Scientist: Which surface of the target does this binder cover?

Colleague: It covers two mainly helical stretches of austinoid biosynthesis cluster protein S from Aspergillus, where hydrophobic side chains lie among polar and charged ones. Structures and outcomes here are all computed, not measured.

Scientist: The target sequence is: MSIRERLLATVSRYIAAYNEFDPSAMKTVRTVSCLTHGIAPTCKFTQSVEEHTKHMMLSRGVFRSVNASIVDDGTTVVDEGSRKVVVKVKLRCETIVGPYENEAMFIMAMDEEGTLVDGIFQFLDTACFRQFQGRLEEAHVSRD

The starting minibinder, of 80 residues, is: GEKLDFETKLLYLDKDGEAVLGKVNLVIDGNKVKATIISTKEESEYTIEEFEKEFAVKLNLEKLKIYNEAFGFEIKLVKR

Predicted complex (target, then binder):
Amino acid sequence: MSIRERLLATVSRYIAAYNEFDPSAMKTVRTVSCLTHGIAPTCKFTQSVEEHTKHMMLSRGVFRSVNASIVDDGTTVVDEGSRKVVVKVKLRCETIVGPYENEAMFIMAMDEEGTLVDGIFQFLDTACFRQFQGRLEEAHVSRD
Amino acid sequence: GEKLDFETKLLYLDKDGEAVLGKVNLVIDGNKVKATIISTKEESEYTIEEFEKEFAVKLNLEKLKIYNEAFGFEIKLVKR
Repeated sequence: MSIRERLLATVSRYIAAYNEFDPSAMKTVRTVSCLTHGIAPTCKFTQSVEEHTKHMMLSRGVFRSVNASIVDDGTTVVDEGSRKVVVKVKLRCETIVGPYENEAMFIMAMDEEGTLVDGIFQFLDTACFRQFQGRLEEAHVSRD
Repeated sequence: GEKLDFETKLLYLDKDGEAVLGKVNLVIDGNKVKATIISTKEESEYTIEEFEKEFAVKLNLEKLKIYNEAFGFEIKLVKR
């Protein structure tokens, strides 16, 4: 298996784990030191594996279903030298506040073997995300 | 500090590890937070720091707000 094929297989396993929407599955595709970054200027964050796990566990109270898919529009980049893959991901979710869709560019850095994700940088549509945040805020109002 | 008593909706993990958006009563006295799950009457006590970590939030008691760190929005607290 070529390095390129290995890197793309790791991306595929990561997306499959993402779609299982299960912290245990997600841990099997990342190194223990993996950091997940939001890099959109108005929505920056950094999460350890433990922090991402907590976020995913809590988000199961919001997301009823999650469907992530790689967008095949010519924007995929594989850099074998740095073991990085860039993919565009379409996200389609059913949530407690109705449908949520977004699109993001994922930059994924792999470990030395190219078999585990060691770093993820995400740039999503922040206007879409801000709208969704507003709907969640309303759902947290304590009155019926 | 003042003893504060609120009811709000929070995302939390139940005893089975399942996430729930449900009503929680919070009694905050100094550095202590007593959280009561309204539906089950289950109580837990935390320091403020423990509470913030457990619920993935930041408390702003001066402005009577909770910031949800999981999804990045504010929740207004209404005194009881």

How do they meet?

Colleague: The binder's L11, L13 and A19 lie along the target helix around L58, while its L21, F73 and I75 gather around target H140. Binder F71 reaches from a loop to both stretches.

Scientist: Is the binder mutation A70S neutral for binding?

Colleague: No, it's predicted to help, and this variant becomes the current lead. Either loop residue hydrogen-bonds to target H55 through its backbone, so the hydroxyl has no evident role. Elsewhere, binder F71 gains contact with target F132, while binder L13 leaves target K54.

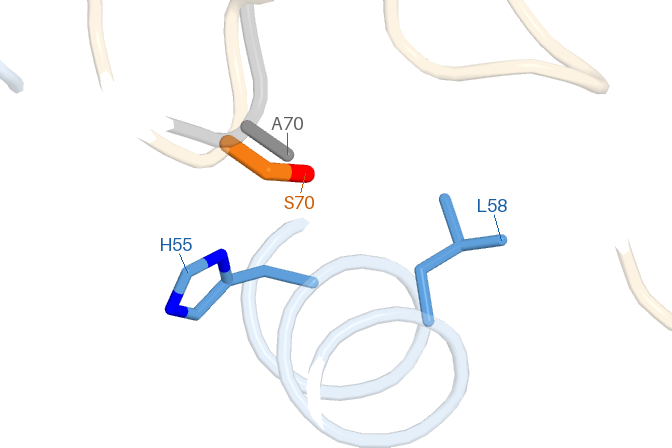
A70S near target H55 and L58, with the old side chain gray, the new one orange and target residues blue. Throughout, dashed lines are the polar contacts of just the one model drawn; the text goes by what most predictions agree on, which may be fewer bonds.

Scientist: What verdict would you give L21M?

Colleague: Unfavourable; predicted binding goes down. Leucine in strand 2 touches target I96, A139 and H140, whereas methionine misses A139. The salt bridge from binder E54 to target K54 also goes. Compact, branched leucine may fit better.

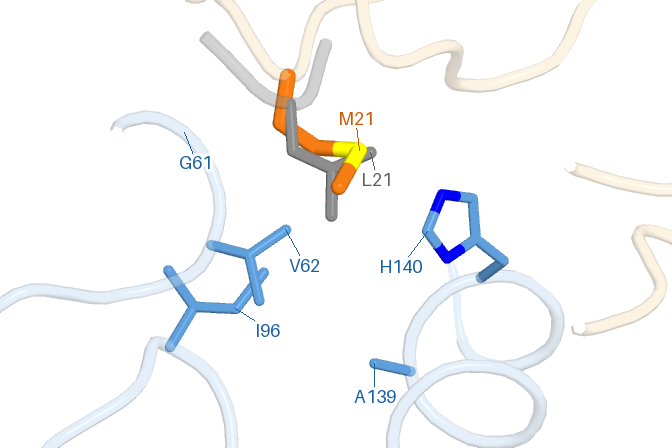
L21M beside target I96, A139 and H140.

Scientist: With F55Y and F71Y together, should the binder improve?

Colleague: No, expect a decline. Binder position 55, in the helix, only grazes target L58 either way. Tyrosine at 71 hydrogen-bonds to target S59 and reaches F129 but loses V62. A hydroxyl may be awkward in this greasy site, though neither mutation is tested alone.

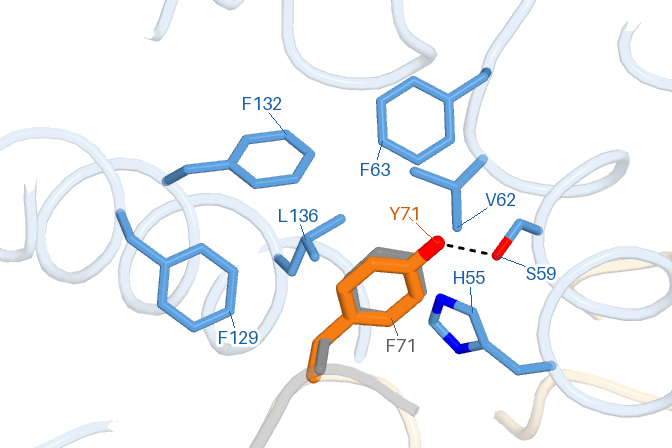
F71Y among target S59, V62, F63, F129 and F132.

Scientist: How would binding shift with F73L?

Colleague: It's predicted to stay about level, so phenylalanine remains. In strand 7, leucine keeps target L136 and trades E137 and H140 for Q133. An aromatic ring seems dispensable here.

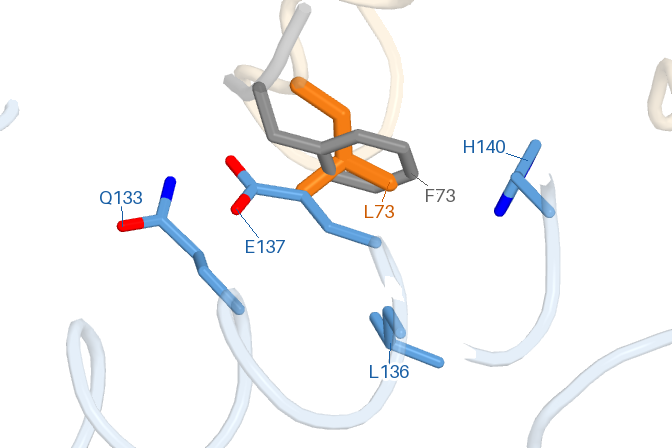
F73L beside target Q133, L136, E137 and H140.

Scientist: Is F71M a neutral change?

Colleague: No, it's predicted to be detrimental. Methionine retains target F63, F132 and L136 but gives up H55, S59 and V62. A slender chain probably cannot span both helices as fully as the ring.

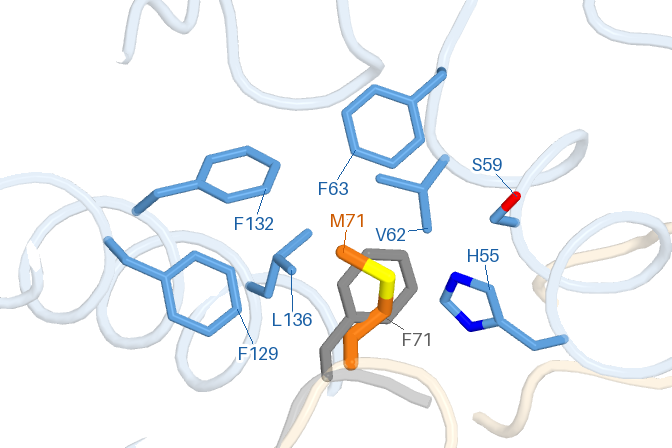
F71M among target H55, S59, V62, F63, F132 and L136.

Scientist: What's your verdict on V20H?

Colleague: Favourable; predicted binding goes up, and H20 joins S70 in the current lead. Valine in strand 2 has no stable contact, and histidine only brushes target G61. Binder K9 gains hydrogen bonds to the backbone of target A139 and S142, so the benefit may be indirect.

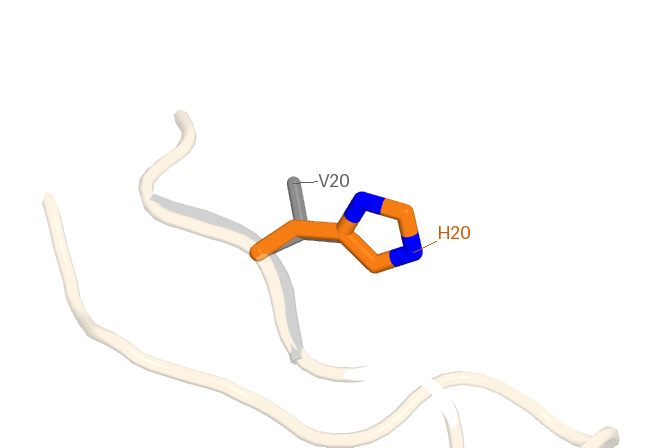
V20H, with no target residue close enough to be drawn.

Scientist: Should we expect K9P to improve the binder?

Colleague: No, expect weaker binding. Proline in strand 1 touches target H140 and R143 but loses lysine's hydrogen bonds to the A139 and S142 backbone. It has no donor to replace them and may also distort the strand.

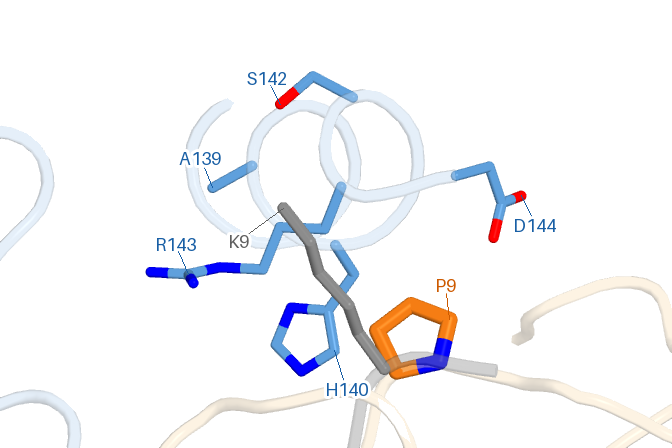
K9P near target A139, H140, S142 and R143.

Scientist: How would binding respond to L21Y?

Colleague: It's predicted to weaken sharply. Tyrosine hydrogen-bonds to target H140 but, like methionine, loses A139, and binder K9 loses its bonds to the target backbone. The larger ring may disturb a close fit.

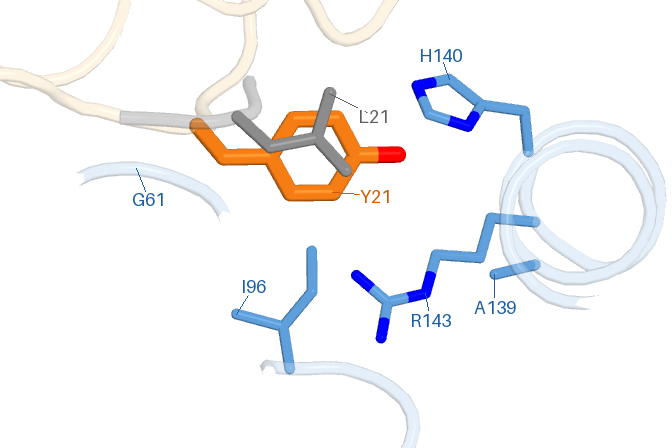
L21Y beside target I96, A139 and H140.

Scientist: Is the pair L13M and F55H neutral?

Colleague: Yes, about neutral in the predictions, and neither is kept. Methionine in strand 1 covers target M57 and L58 just as leucine does, and binder position 55 still only skims target L58.

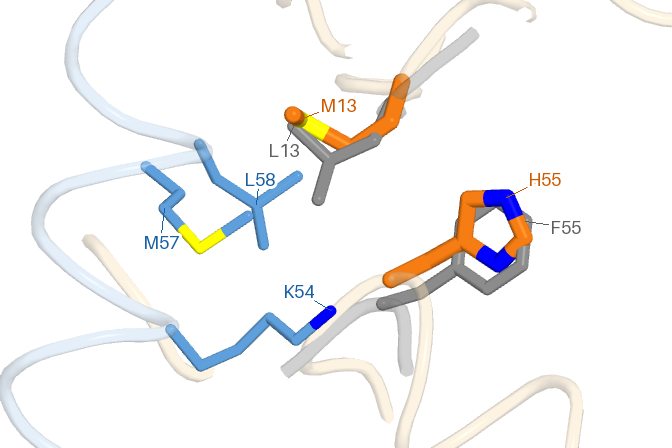
L13M and F55H near target K54, M57 and L58.

Scientist: How do you judge K9P with F73M?

Colleague: Unfavourably; computed binding falls. Proline again forfeits lysine's hydrogen bonds. Methionine exchanges target H140 for Q133, and binder I75 also loses hold of target H140.

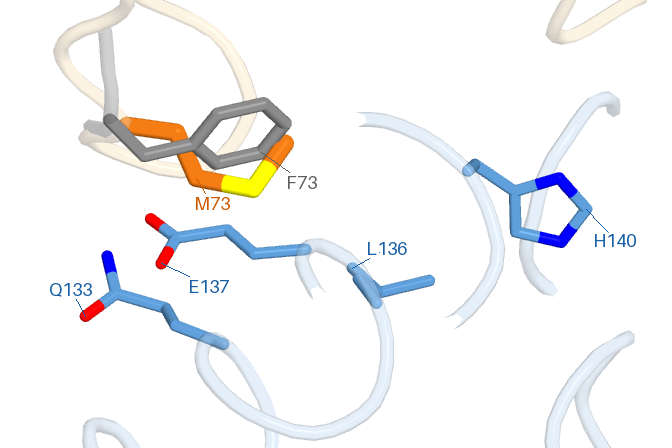
F73M in the paired variant, near target Q133, L136, E137 and H140.

Scientist: Would F73M alone improve the binder?

Colleague: No, expect no meaningful change, so the current lead stands. Methionine meets target L136, E137 and H140 as phenylalanine does. That points to proline as the main liability in the pair.

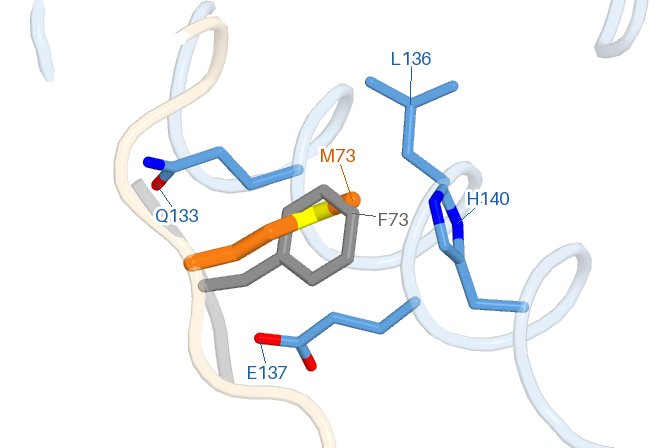
F73M beside target L136, E137 and H140.

Scientist: How would binding shift with F71M and F73K?

Colleague: It's expected to weaken greatly, and the binder shifts position. Methionine touches target F129 in place of the ring's broad site. Lysine forms a salt bridge with target E137 but leaves L136. The charge pair apparently cannot make up for the lost hydrophobic contact.

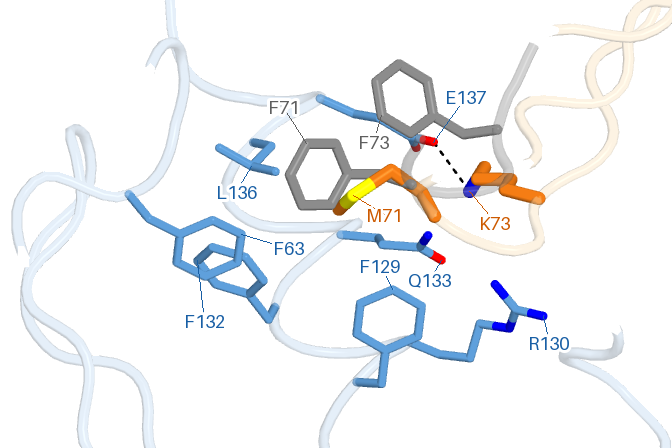
F71M and F73K near target F129, Q133, L136 and E137.

Scientist: Is L11Q neutral for binding?

Colleague: No, it's predicted to hurt. Leucine in strand 1 rests against target G61 and V62, and glutamine keeps only V62. Glycine leaves a shallow spot on a helix, which a polar amide may cover poorly.

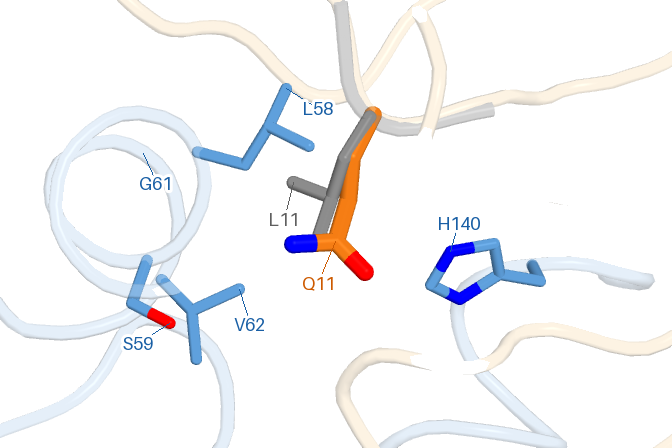
L11Q beside target G61 and V62.

Scientist: What verdict does L11P get?

Colleague: Strongly unfavourable; predicted binding drops a long way. Proline loses target G61 and V62 and scarcely reaches L58 and H140. Binder L21 also leaves target I96 and A139, suggesting that proline disturbs the neighbouring strand.

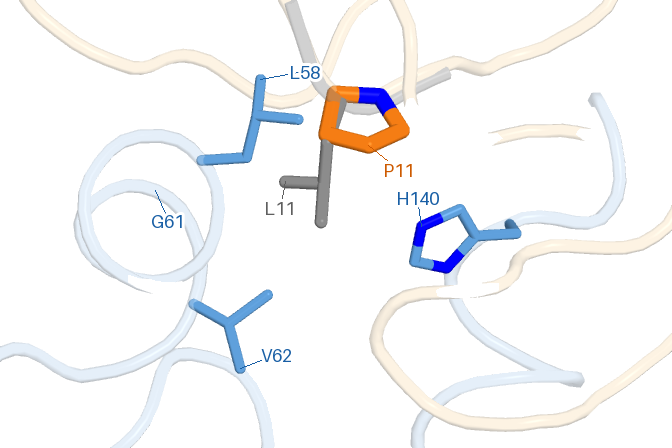
L11P near target L58, G61, V62 and H140.

Scientist: If we introduced L11P with K53D, should we expect improvement?

Colleague: No, expect a steep decline. In the current lead, K53 of the binder's helix only grazes target K54. The variant can't be placed reliably, so its contacts are unknown, but proline alone already brings a large predicted loss.

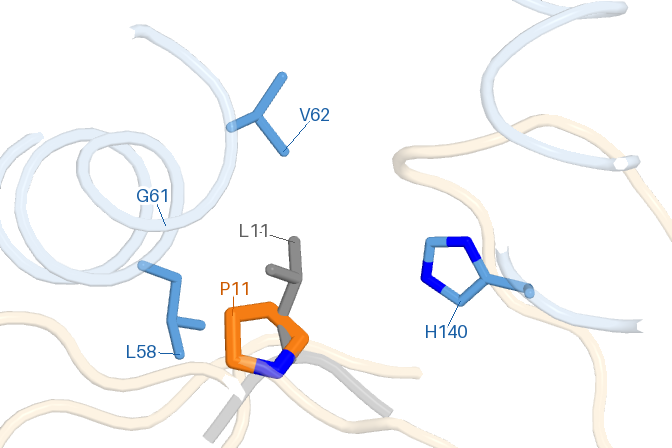
L11P near target G61 and V62, with the variant laid onto the earlier design's pose.

Scientist: What would L11M with K53T do to binding?

Colleague: The prediction is that it weakens. Methionine reaches target L58 and H140 and keeps V62, yet loses G61, as glutamine does. Binder position 53 stays marginal. Position 11 is the likelier cause, though this variant doesn't isolate it.

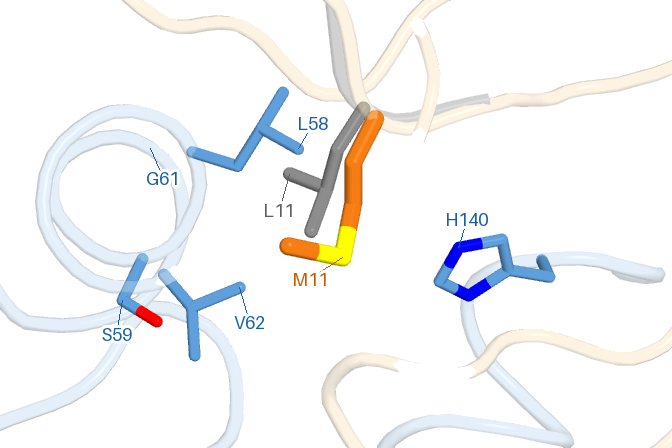
L11M among target L58, G61, V62 and H140.

Scientist: Is F71R neutral?

Colleague: No, it's predicted to be highly detrimental. Arginine touches only target H55 and F129, the binder moves, and its G72 loses a backbone hydrogen bond to target Q133. A charge probably cannot settle among target V62, F63, F132 and L136.

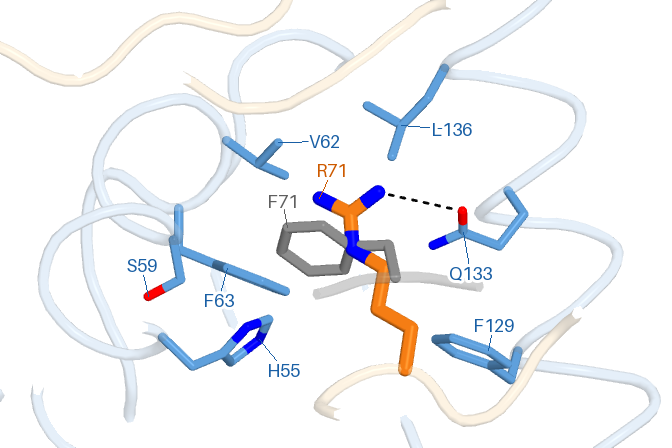
F71R near target H55, V62, F63, F129 and L136.

Scientist: What's the verdict on L10W?

Colleague: Very unfavourable; modelled binding falls steeply. Either residue in strand 1 hardly meets target H140, so direct contacts don't explain it. Binder K9 loses its bonds to the target backbone and binder L13 leaves target M57, so the bulk may unsettle the strand.

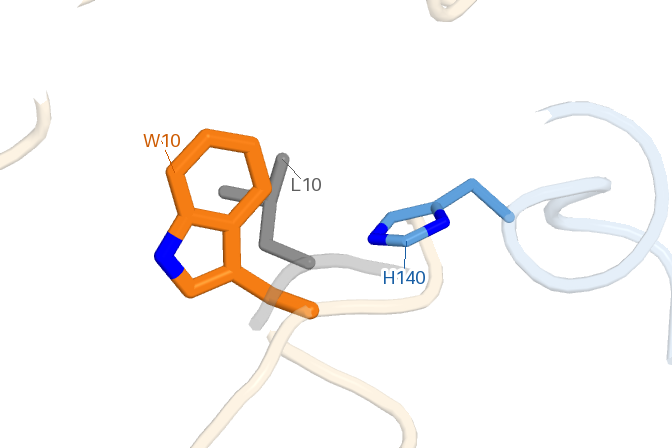
L10W near target H140, with the old binder laid onto the new pose.

Scientist: Should S70A with G72M improve the binder?

Colleague: Yes, improvement is expected, and both are kept. Alanine still touches target H55, though the backbone hydrogen bond goes. Methionine in strand 7 keeps glycine's backbone bond to target Q133 and adds a side chain against C43, F45 and F129. Covering that hydrophobic patch plausibly helps, but the mutations aren't tested separately.

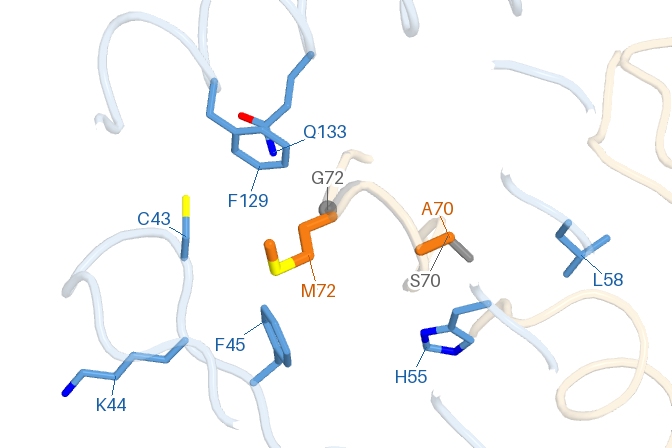
G72M and S70A near target C43, F45, H55, F129 and Q133.

Scientist: Which design is best overall?

Colleague: That one, which differs from the start by V20H and G72M, since position 70 is alanine again. It's predicted to bind far better than the start, with a confidently modelled interface. Its sequence is: GEKLDFETKLLYLDKDGEAHLGKVNLVIDGNKVKATIISTKEESEYTIEEFEKEFAVKLNLEKLKIYNEAFMFEIKLVKR

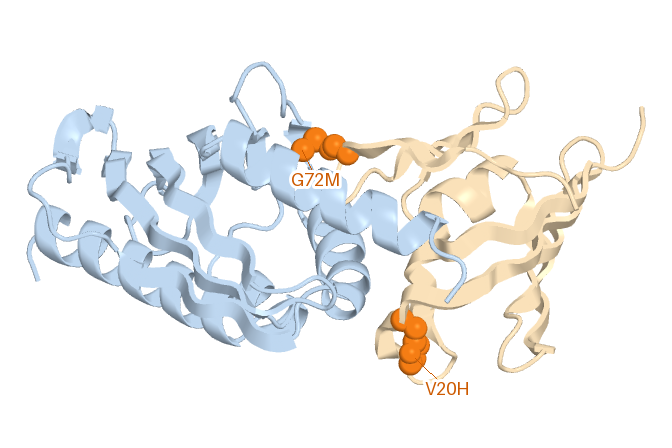
The final complex, with the target pale blue, the binder pale orange and side chains that differ from the start as orange spheres.

Scientist: What does this target want from a binder?

Colleague: The predictions favor phenylalanine at binder position 71, bridging the target's helices, with leucine at 11 against target G61 and V62 and leucine at 21 against target I96, A139 and H140. They favor lysine at binder position 9 for hydrogen bonds near the target's C-terminus, and histidine at 20, perhaps indirectly. Methionine at 72, alongside alanine at 70, extends the hydrophobic contact.

Binder position 73 is more forgiving, accepting leucine or methionine, and 13 appears to accept methionine. The changes to avoid are proline at 9 or 11, large aromatics at 10 or 21, and polar or charged replacements at 11 or 71. Even a new hydrogen bond or salt bridge brings no predicted gain in the variants that give up part of that close hydrophobic fit.